# Editing a minibinder against a YbjN domain protein

The starting design is a 63-residue helical minibinder that lays its third helix across the strands of a YbjN domain-containing protein from Henriciella mobilis.

Target sequence: MEARPMKSLLIAAGLLALSLSAHAQETIVEYLSDDVVQTAFTENGSSDAQKLSSDGDEPIWAGTIDGYTIYLSGVACDEMNQQCQGLRLISIQNYPSNVTDKAAFLASTNEMFAAVKTASFDDESWMINYYVILNGGVTQQNINELTGIYVDLVETMFDRLSGDAEASE

Starting binder sequence: MNLEELIEKAKRYLTPEQLEKFLEKVEEVKEEYDDPEEIFKIGLTEARAFMILNWMKEYGKSQ

This is the structural model for those sequences.
Amino acid sequence: MEARPMKSLLIAAGLLALSLSAHAQETIVEYLSDDVVQTAFTENGSSDAQKLSSDGDEPIWAGTIDGYTIYLSGVACDEMNQQCQGLRLISIQNYPSNVTDKAAFLASTNEMFAAVKTASFDDESWMINYYVILNGGVTQQNINELTGIYVDLVETMFDRLSGDAEASE
Amino acid sequence: MNLEELIEKAKRYLTPEQLEKFLEKVEEVKEEYDDPEEIFKIGLTEARAFMILNWMKEYGKSQ
Repeated sequence: MEARPMKSLLIAAGLLALSLSAHAQETIVEYLSDDVVQTAFTENGSSDAQKLSSDGDEPIWAGTIDGYTIYLSGVACDEMNQQCQGLRLISIQNYPSNVTDKAAFLASTNEMFAAVKTASFDDESWMINYYVILNGGVTQQNINELTGIYVDLVETMFDRLSGDAEASE
Repeated sequence: MNLEELIEKAKRYLTPEQLEKFLEKVEEVKEEYDDPEEIFKIGLTEARAFMILNWMKEYGKSQ
């Protein structure tokens, strides 16, 4: 990805400053921020991510990756919801039309993948959840990659479930 | 489906408060898009985000 800072910012600083600018994606993230989230979506091909929560509330963003609406919510937030030490990726899908036993369906989906949890969202839909702790620090690149891997898992579950796993009904 | 049919579908599944968020967003964006399915998706995204936040207020403080 060519989203790194312009190397011209380092013209006067010499070679040491150039090595620092090459590490932009290796930035250590301990707290969620709009920049962290926007980068994760942009690096995965989304240009429509937006924060849907009001200031003062626990933060949530939504955007489209590969045709799926992906929610990203802050977790482990301080009292003012300004610093969140975790994030949750969420996708919501309608139950496939051929599902008659929702509990059995959810159990089978949870058996397929170790990295995510599945649960009912409401009577007509279920959700795929992935929880990430930022405590101790992770790179921005790690967050970008795990976001993409999460969407790949969502696609895999959709393909396995015969294409009925859309978010609306 | 046209937009009116999609809205009637949403009324069956959303709580009154969620439906309010859905309809507010639909009114905001309906003149920006020609595709009723896109307008519906945008409104549903808003309503679902609101529901996620309410769920997190109920459960997130216990964790």

The binder's Thr45, Arg48, Ala49 and Ile52 gather around the target's Tyr71, with target Ile60 and Phe121 on either side. Binder Leu53, Trp55 and Met56 extend the interface, and Tyr13, from the first helix, rests against target Glu124.

All structures and binding effects here are computed, and none has been tested experimentally. Each mutant is made from the incumbent, the best design so far, and its edits carry forward only if it improves on that design.

## 1. Leu53 to Ile

With Leu53 changed to Ile, the predicted interaction is essentially unaffected. The new side chain still lies against target Ser53 and Ile60, trading Glu58 for Asp57, while binder Trp55 shifts from target Arg88 to Met127. The two hydrophobic isomers appear to serve equally well.

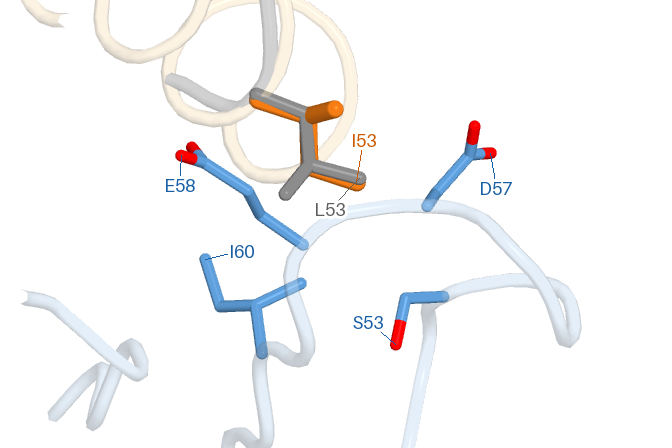
Binder Leu53 to Ile beside target Ser53, Asp57, Glu58 and Ile60, with the old side chain gray, the new one orange and target residues blue. Each close-up shows one of several predicted models, with close polar atoms joined by dashes; the text follows the consensus of the predictions, so the two can differ.

## 2. Tyr13 to Pro

Tyr13 to Pro gives a better predicted binder, which becomes the incumbent. Tyrosine rested on target Glu124, whereas proline only grazes Asp122 through Glu124. Elsewhere, binder Lys41 gains a hydrogen bond to Thr64, Ile52 reaches Ile92, and Trp55 replaces Arg48 against Phe121. The benefit may come from this resettling.

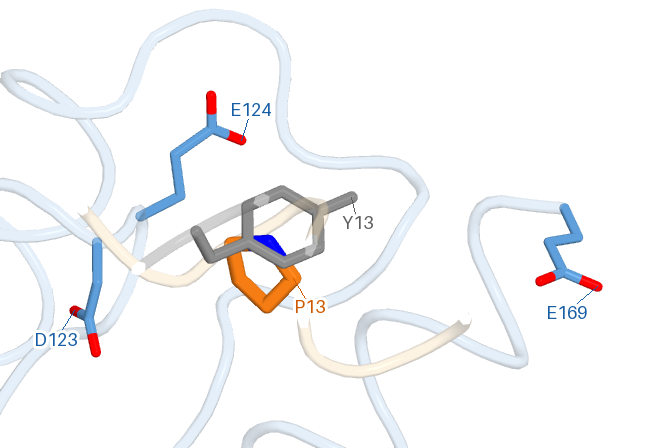
Binder Tyr13 to Pro, with target Asp123, Glu124 and Glu169.

## 3. Gly43 to Leu and Glu46 to Gln

Carrying Gly43 to Leu and Glu46 to Gln, the mutant is predicted to bind far more strongly, and both edits are kept. Position 43 has no lasting target contact with either residue, though leucine may steady the third helix. Glu46 only brushed target Leu52, while Gln46 hydrogen-bonds to its backbone and removes a negative charge facing an acidic target. Neither edit can be credited separately.

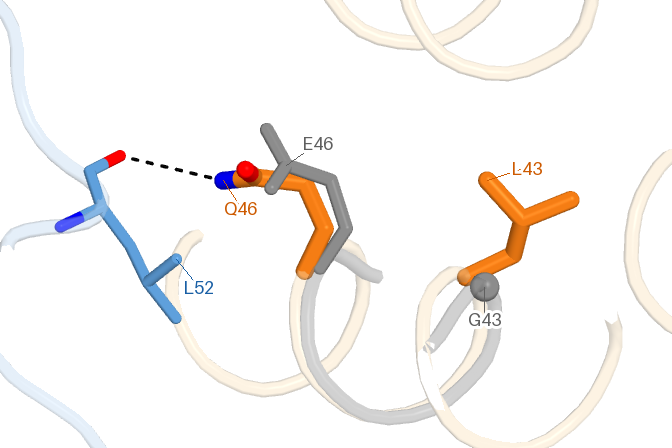
Binder Gly43 to Leu and Glu46 to Gln, with target Leu52.

## 4. Arg48 to Glu and Met51 to Tyr

When Arg48 becomes Glu and Met51 becomes Tyr, the modeled interaction suffers. Arginine lay against target Tyr71 and Ile92 and hydrogen-bonded to Asn94; the shorter glutamate holds only Tyr71, now with a hydrogen bond. Tyr51 keeps methionine's contact with Phe121 but loses Asp123. Lost reach, reversed charge or the bulkier ring could each be responsible.

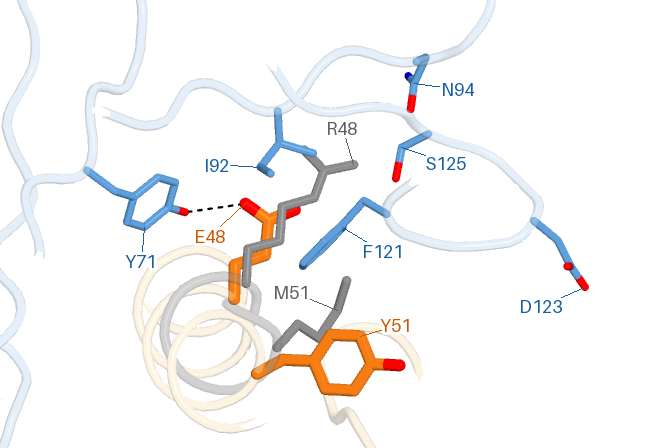
Binder Arg48 to Glu and Met51 to Tyr, with target Tyr71, Ile92, Asn94, Phe121 and Asp123.

## 5. Thr45 to Ile

Thr45 to Ile yields a much worse predicted binder. Threonine sat against target Tyr71, but the mutant adopts a different pose, with isoleucine merely skimming Phe121. A larger, wholly nonpolar side chain seems a poor fit where the helix lies so close to the target's strands.

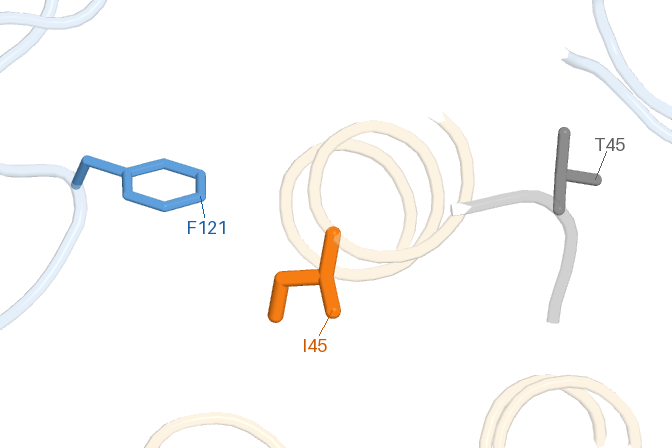
Binder Thr45 to Ile near target Phe121, with the old binder laid onto the new pose.

## 6. Ile52 to Lys

Carrying Ile52 to Lys, the binder is expected to be weaker than the incumbent. Isoleucine nestled among target Ile60, Tyr71, Ile90 and Ile92. Lysine finds no stable contact, and the pose changes. Burying a charge in this hydrophobic patch is probably too costly.

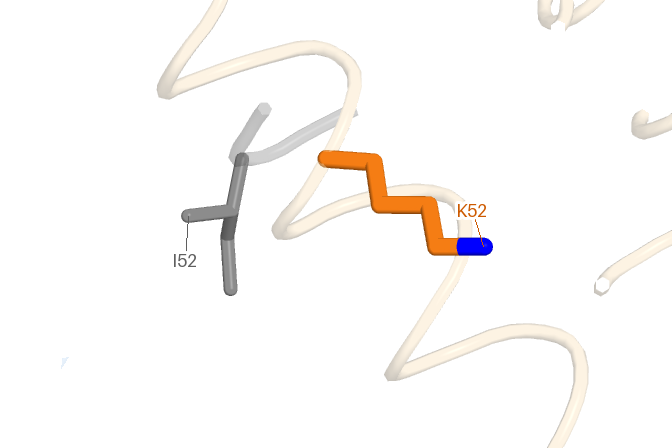
Binder Ile52 to Lys, with the old binder laid onto the new pose and no target residue close enough to draw.

## 7. Gln46 to Ile

Changing Gln46 to Ile leaves the computed interaction about the same. Isoleucine cannot make the hydrogen bond to the backbone of target Leu52, and the bond from binder Lys41 to Thr64 also disappears. Neither seems essential, so the gain in mutant 3 may owe more to Leu43 or to removing the glutamate.

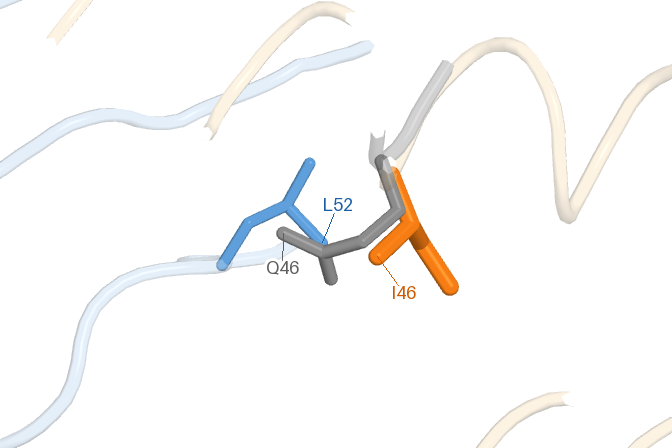
Binder Gln46 to Ile, with target Leu52.

## 8. Met56 to Gly

Met56 to Gly is predicted to be a neutral change. Methionine lay against target Ser73, glycine has no side chain to replace it, and binder Lys41 again loses its bond to Thr64. This end of the interface apparently contributes little.

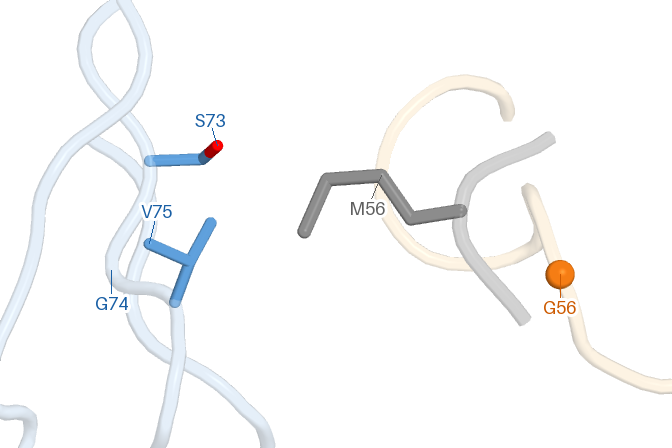
Binder Met56 to Gly, with target Ser73, Gly74 and Val75.

## 9. Lys25 to Gln

Carrying Lys25 to Gln, the mutant is expected to bind much like the incumbent. The lysine, on the second helix, only grazed target Leu52, and glutamine makes no persistent contact. There is little to lose here.

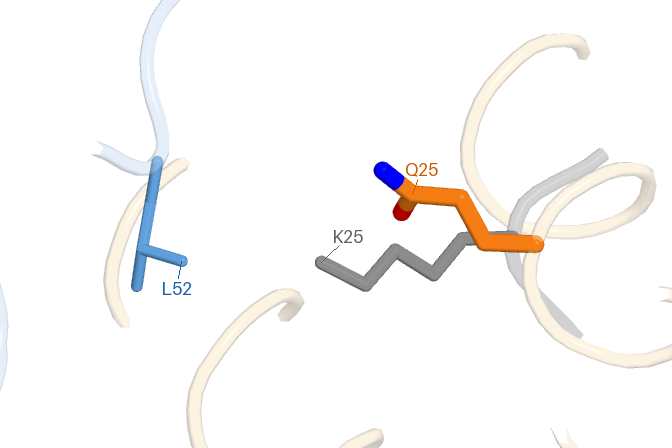
Binder Lys25 to Gln, with target Leu52.

## 10. Thr45 to Phe and Met51 to Tyr

With Thr45 changed to Phe and Met51 to Tyr, the predicted interaction suffers badly. The old residues met target Tyr71, Phe121 and Asp123, but the mutant cannot be placed reliably, so its contacts are unknown. Crowding at position 45 would agree with mutant 5, although Tyr51 also appeared in a weaker design and may share the blame.

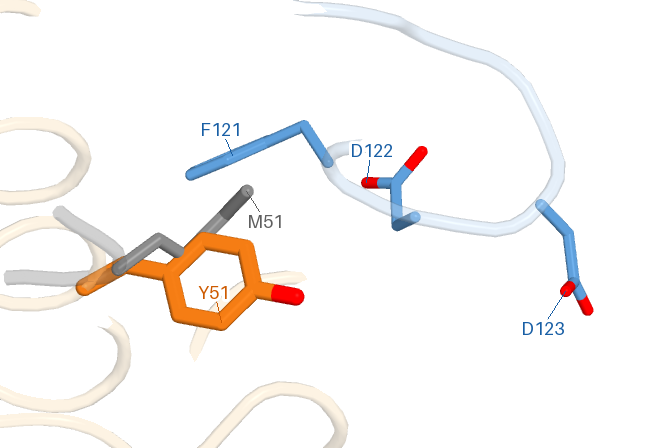
Binder Met51 to Tyr, with target Phe121, Asp122 and Asp123.

## 11. Thr45 to Ser and Lys61 to Gln

Thr45 to Ser with Lys61 to Gln is a neutral pair in the prediction. Serine replaces threonine's packing on target Tyr71 with light touches to Leu52, Thr69 and Tyr71. Gln61 brushes Val75, which binder Met56 now also contacts. A small polar residue appears to suffice at position 45.

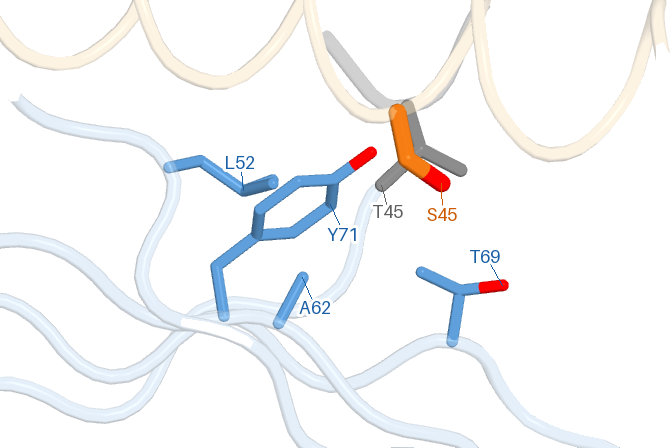
Binder Thr45 to Ser, with target Leu52, Ala62, Thr69 and Tyr71.

## 12. Lys25 to Gly and Leu44 to Tyr

Carrying Lys25 to Gly and Leu44 to Tyr, the binder is predicted to be far weaker. The contacts do not explain this: position 25 loses only a glancing touch with target Leu52, and position 44 grazes Tyr71 before and after. Glycine might loosen the second helix, or tyrosine disturb the binder's own packing.

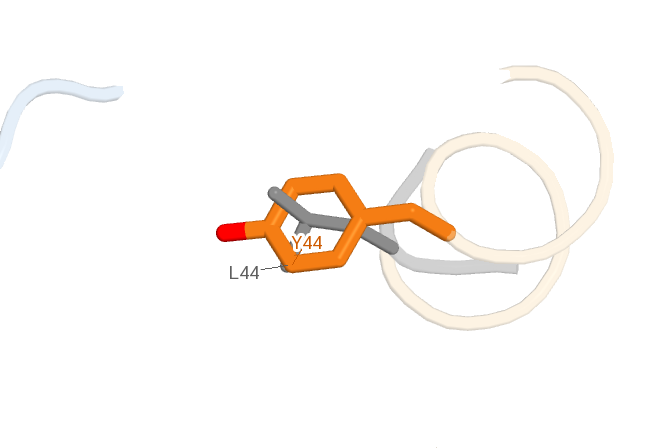
Binder Leu44 to Tyr, with no target residue close enough to draw.

## 13. Thr45 to Asp

With Thr45 changed to Asp, the modeled interaction is largely unaffected. Like serine, aspartate gives up close packing on target Tyr71 and lightly touches Leu52, Thr69 and Tyr71. Binder Lys41 gains a hydrogen bond to Thr69. Position 45 seems to accept even a charge on a short side chain.

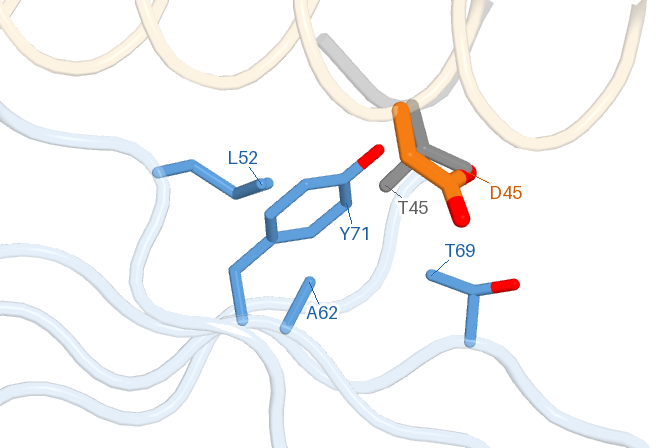
Binder Thr45 to Asp, with target Leu52, Ala62, Thr69 and Tyr71.

## 14. Lys57 to Leu

Lys57 to Leu makes little difference to predicted binding. Lysine was only fleetingly near target Glu58, and leucine has no regular partner. The opposite charges apparently never formed a useful pair.

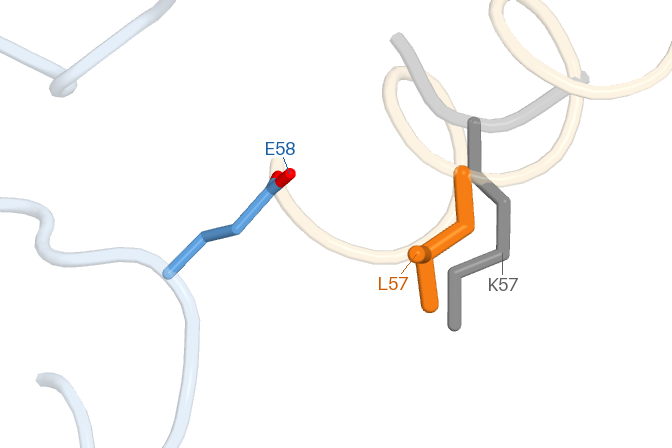
Binder Lys57 to Leu, with target Glu58.

## 15. Pro13 to Tyr

Carrying Pro13 to Tyr, the mutant is predicted to bind more strongly and becomes the incumbent. Proline had no consistent target contact by this stage. The restored tyrosine lies against target Asp122 and hydrogen-bonds to Asp123, while binder Lys9 and Arg12 form salt bridges with those same aspartates, respectively. This reverses the edit of mutant 2, suggesting that the changes at positions 43 and 46 have altered what suits position 13.

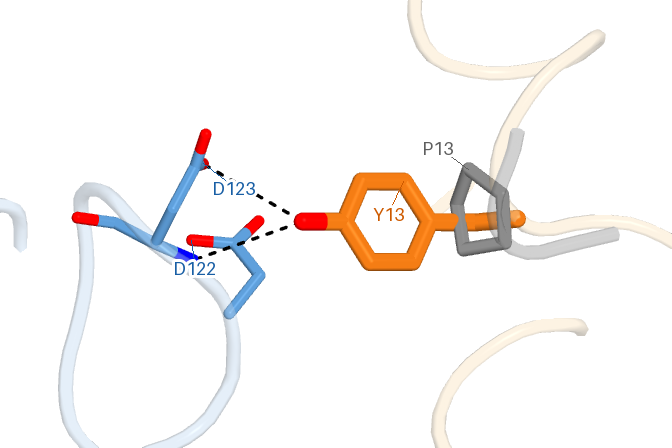
Binder Pro13 to Tyr, with target Asp122 and Asp123.

## 16. Ala49 to Tyr

When Ala49 becomes Tyr, the computed interaction suffers. Alanine fitted among target Leu52, Ile60 and Tyr71; tyrosine loses Tyr71 and reaches Ser53 instead. Binder Gln46 also lets go of Leu52, and Arg48 of Tyr71. The large ring probably wedges the helix away from the target.

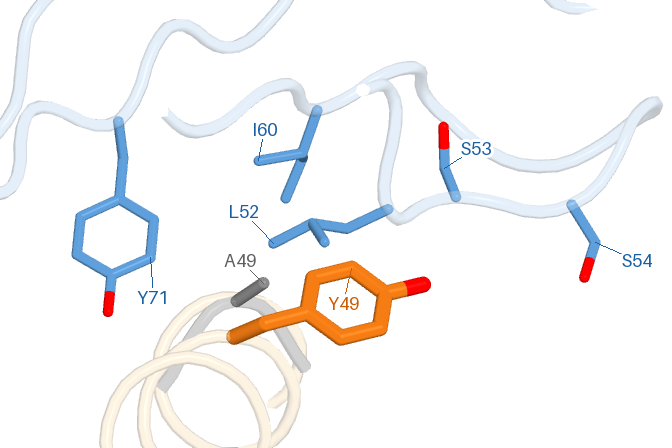
Binder Ala49 to Tyr, with target Leu52, Ser53, Ser54, Ile60 and Tyr71.

## 17. Lys21 to Leu and Ala49 to Thr

Lys21 to Leu with Ala49 to Thr is predicted to be neutral overall. Leucine forfeits lysine's hydrogen bond to target Ser54 and salt bridge with Asp57, though binder Leu53 now meets Asp57. Threonine keeps target Leu52 and Ile60 but loses Tyr71. Unless the edits offset each other, Lys21 is dispensable and position 49 has a little spare room.

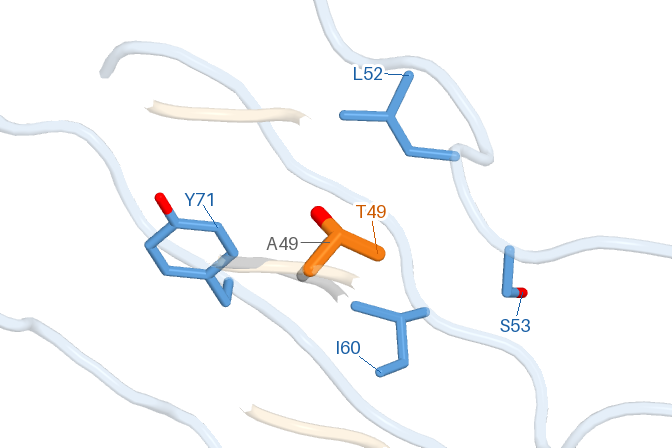
Binder Ala49 to Thr, with target Leu52, Ser53, Ile60 and Tyr71.

## 18. Ala49 to Val and Leu53 to Gln

Carrying Ala49 to Val and Leu53 to Gln, the binder is expected to match the incumbent. Valine preserves alanine's contacts with target Leu52, Ile60 and Tyr71, although binder Gln46 no longer packs against Leu52. Gln53 stays on Ile60 and exchanges leucine's packing against Glu58 for a hydrogen bond to its backbone. Modest growth again seems tolerable at position 49.

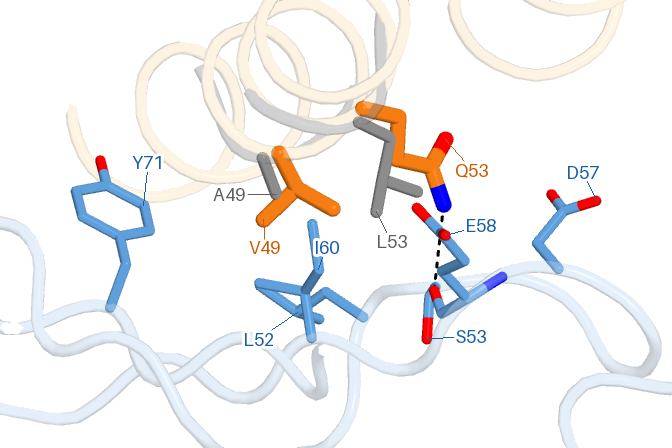
Binder Ala49 to Val and Leu53 to Gln, with target Leu52, Glu58, Ile60 and Tyr71.

## 19. Leu53 to Val

With Leu53 shortened to Val, the predicted interaction hardly changes. Valine loses target Glu58 but retains Ile60. Every residue tried here reaches Ile60, which may be all this position needs.

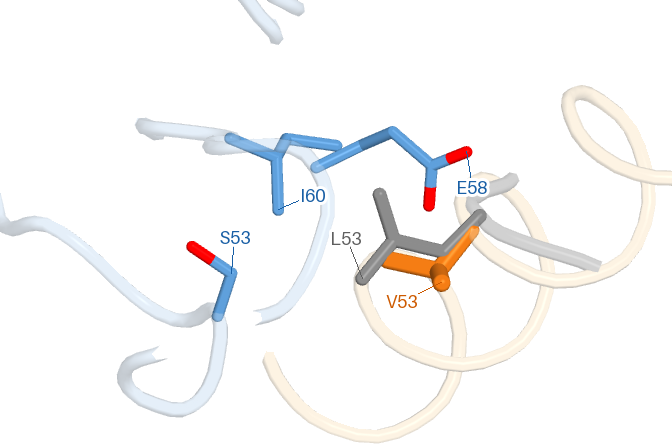
Binder Leu53 to Val, with target Ser53, Glu58 and Ile60.

## What the target wants from a binder

The best design is mutant 15, which has a confidently modeled interface and is predicted to bind far better than the start. With Tyr13 restored, it differs only by Gly43 to Leu and Glu46 to Gln.

Final binder sequence: MNLEELIEKAKRYLTPEQLEKFLEKVEEVKEEYDDPEEIFKILLTQARAFMILNWMKEYGKSQ

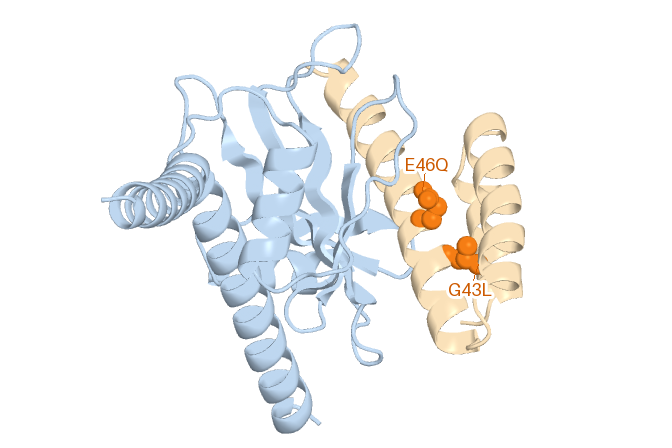
The final complex, with the target pale blue, the binder pale orange and side chains that differ from the start as orange spheres.

The predictions favor a helix lying close against the target's hydrophobic patch of Ile60, Tyr71, Ile90, Ile92 and Phe121. Binder position 52 suits a nonpolar residue such as isoleucine. Position 45 prefers a short polar side chain (threonine, serine or aspartate), and position 49 a small one (alanine, with threonine or valine tolerated). Arg48 and Met51 are best retained, though they were never tested apart from other edits.

Around this center, the models favor Leu43 together with an uncharged residue at position 46. In that setting, Tyr13, Lys9 and Arg12 complement the target's acidic stretch from Asp122 to Glu124. Binder positions 53, 56 and 57 appear forgiving.

The changes to avoid, on these predictions, are bulky hydrophobic residues at position 45, a large ring at 49, lysine at 52, and the pairings of Glu48 with Tyr51 and Gly25 with Tyr44.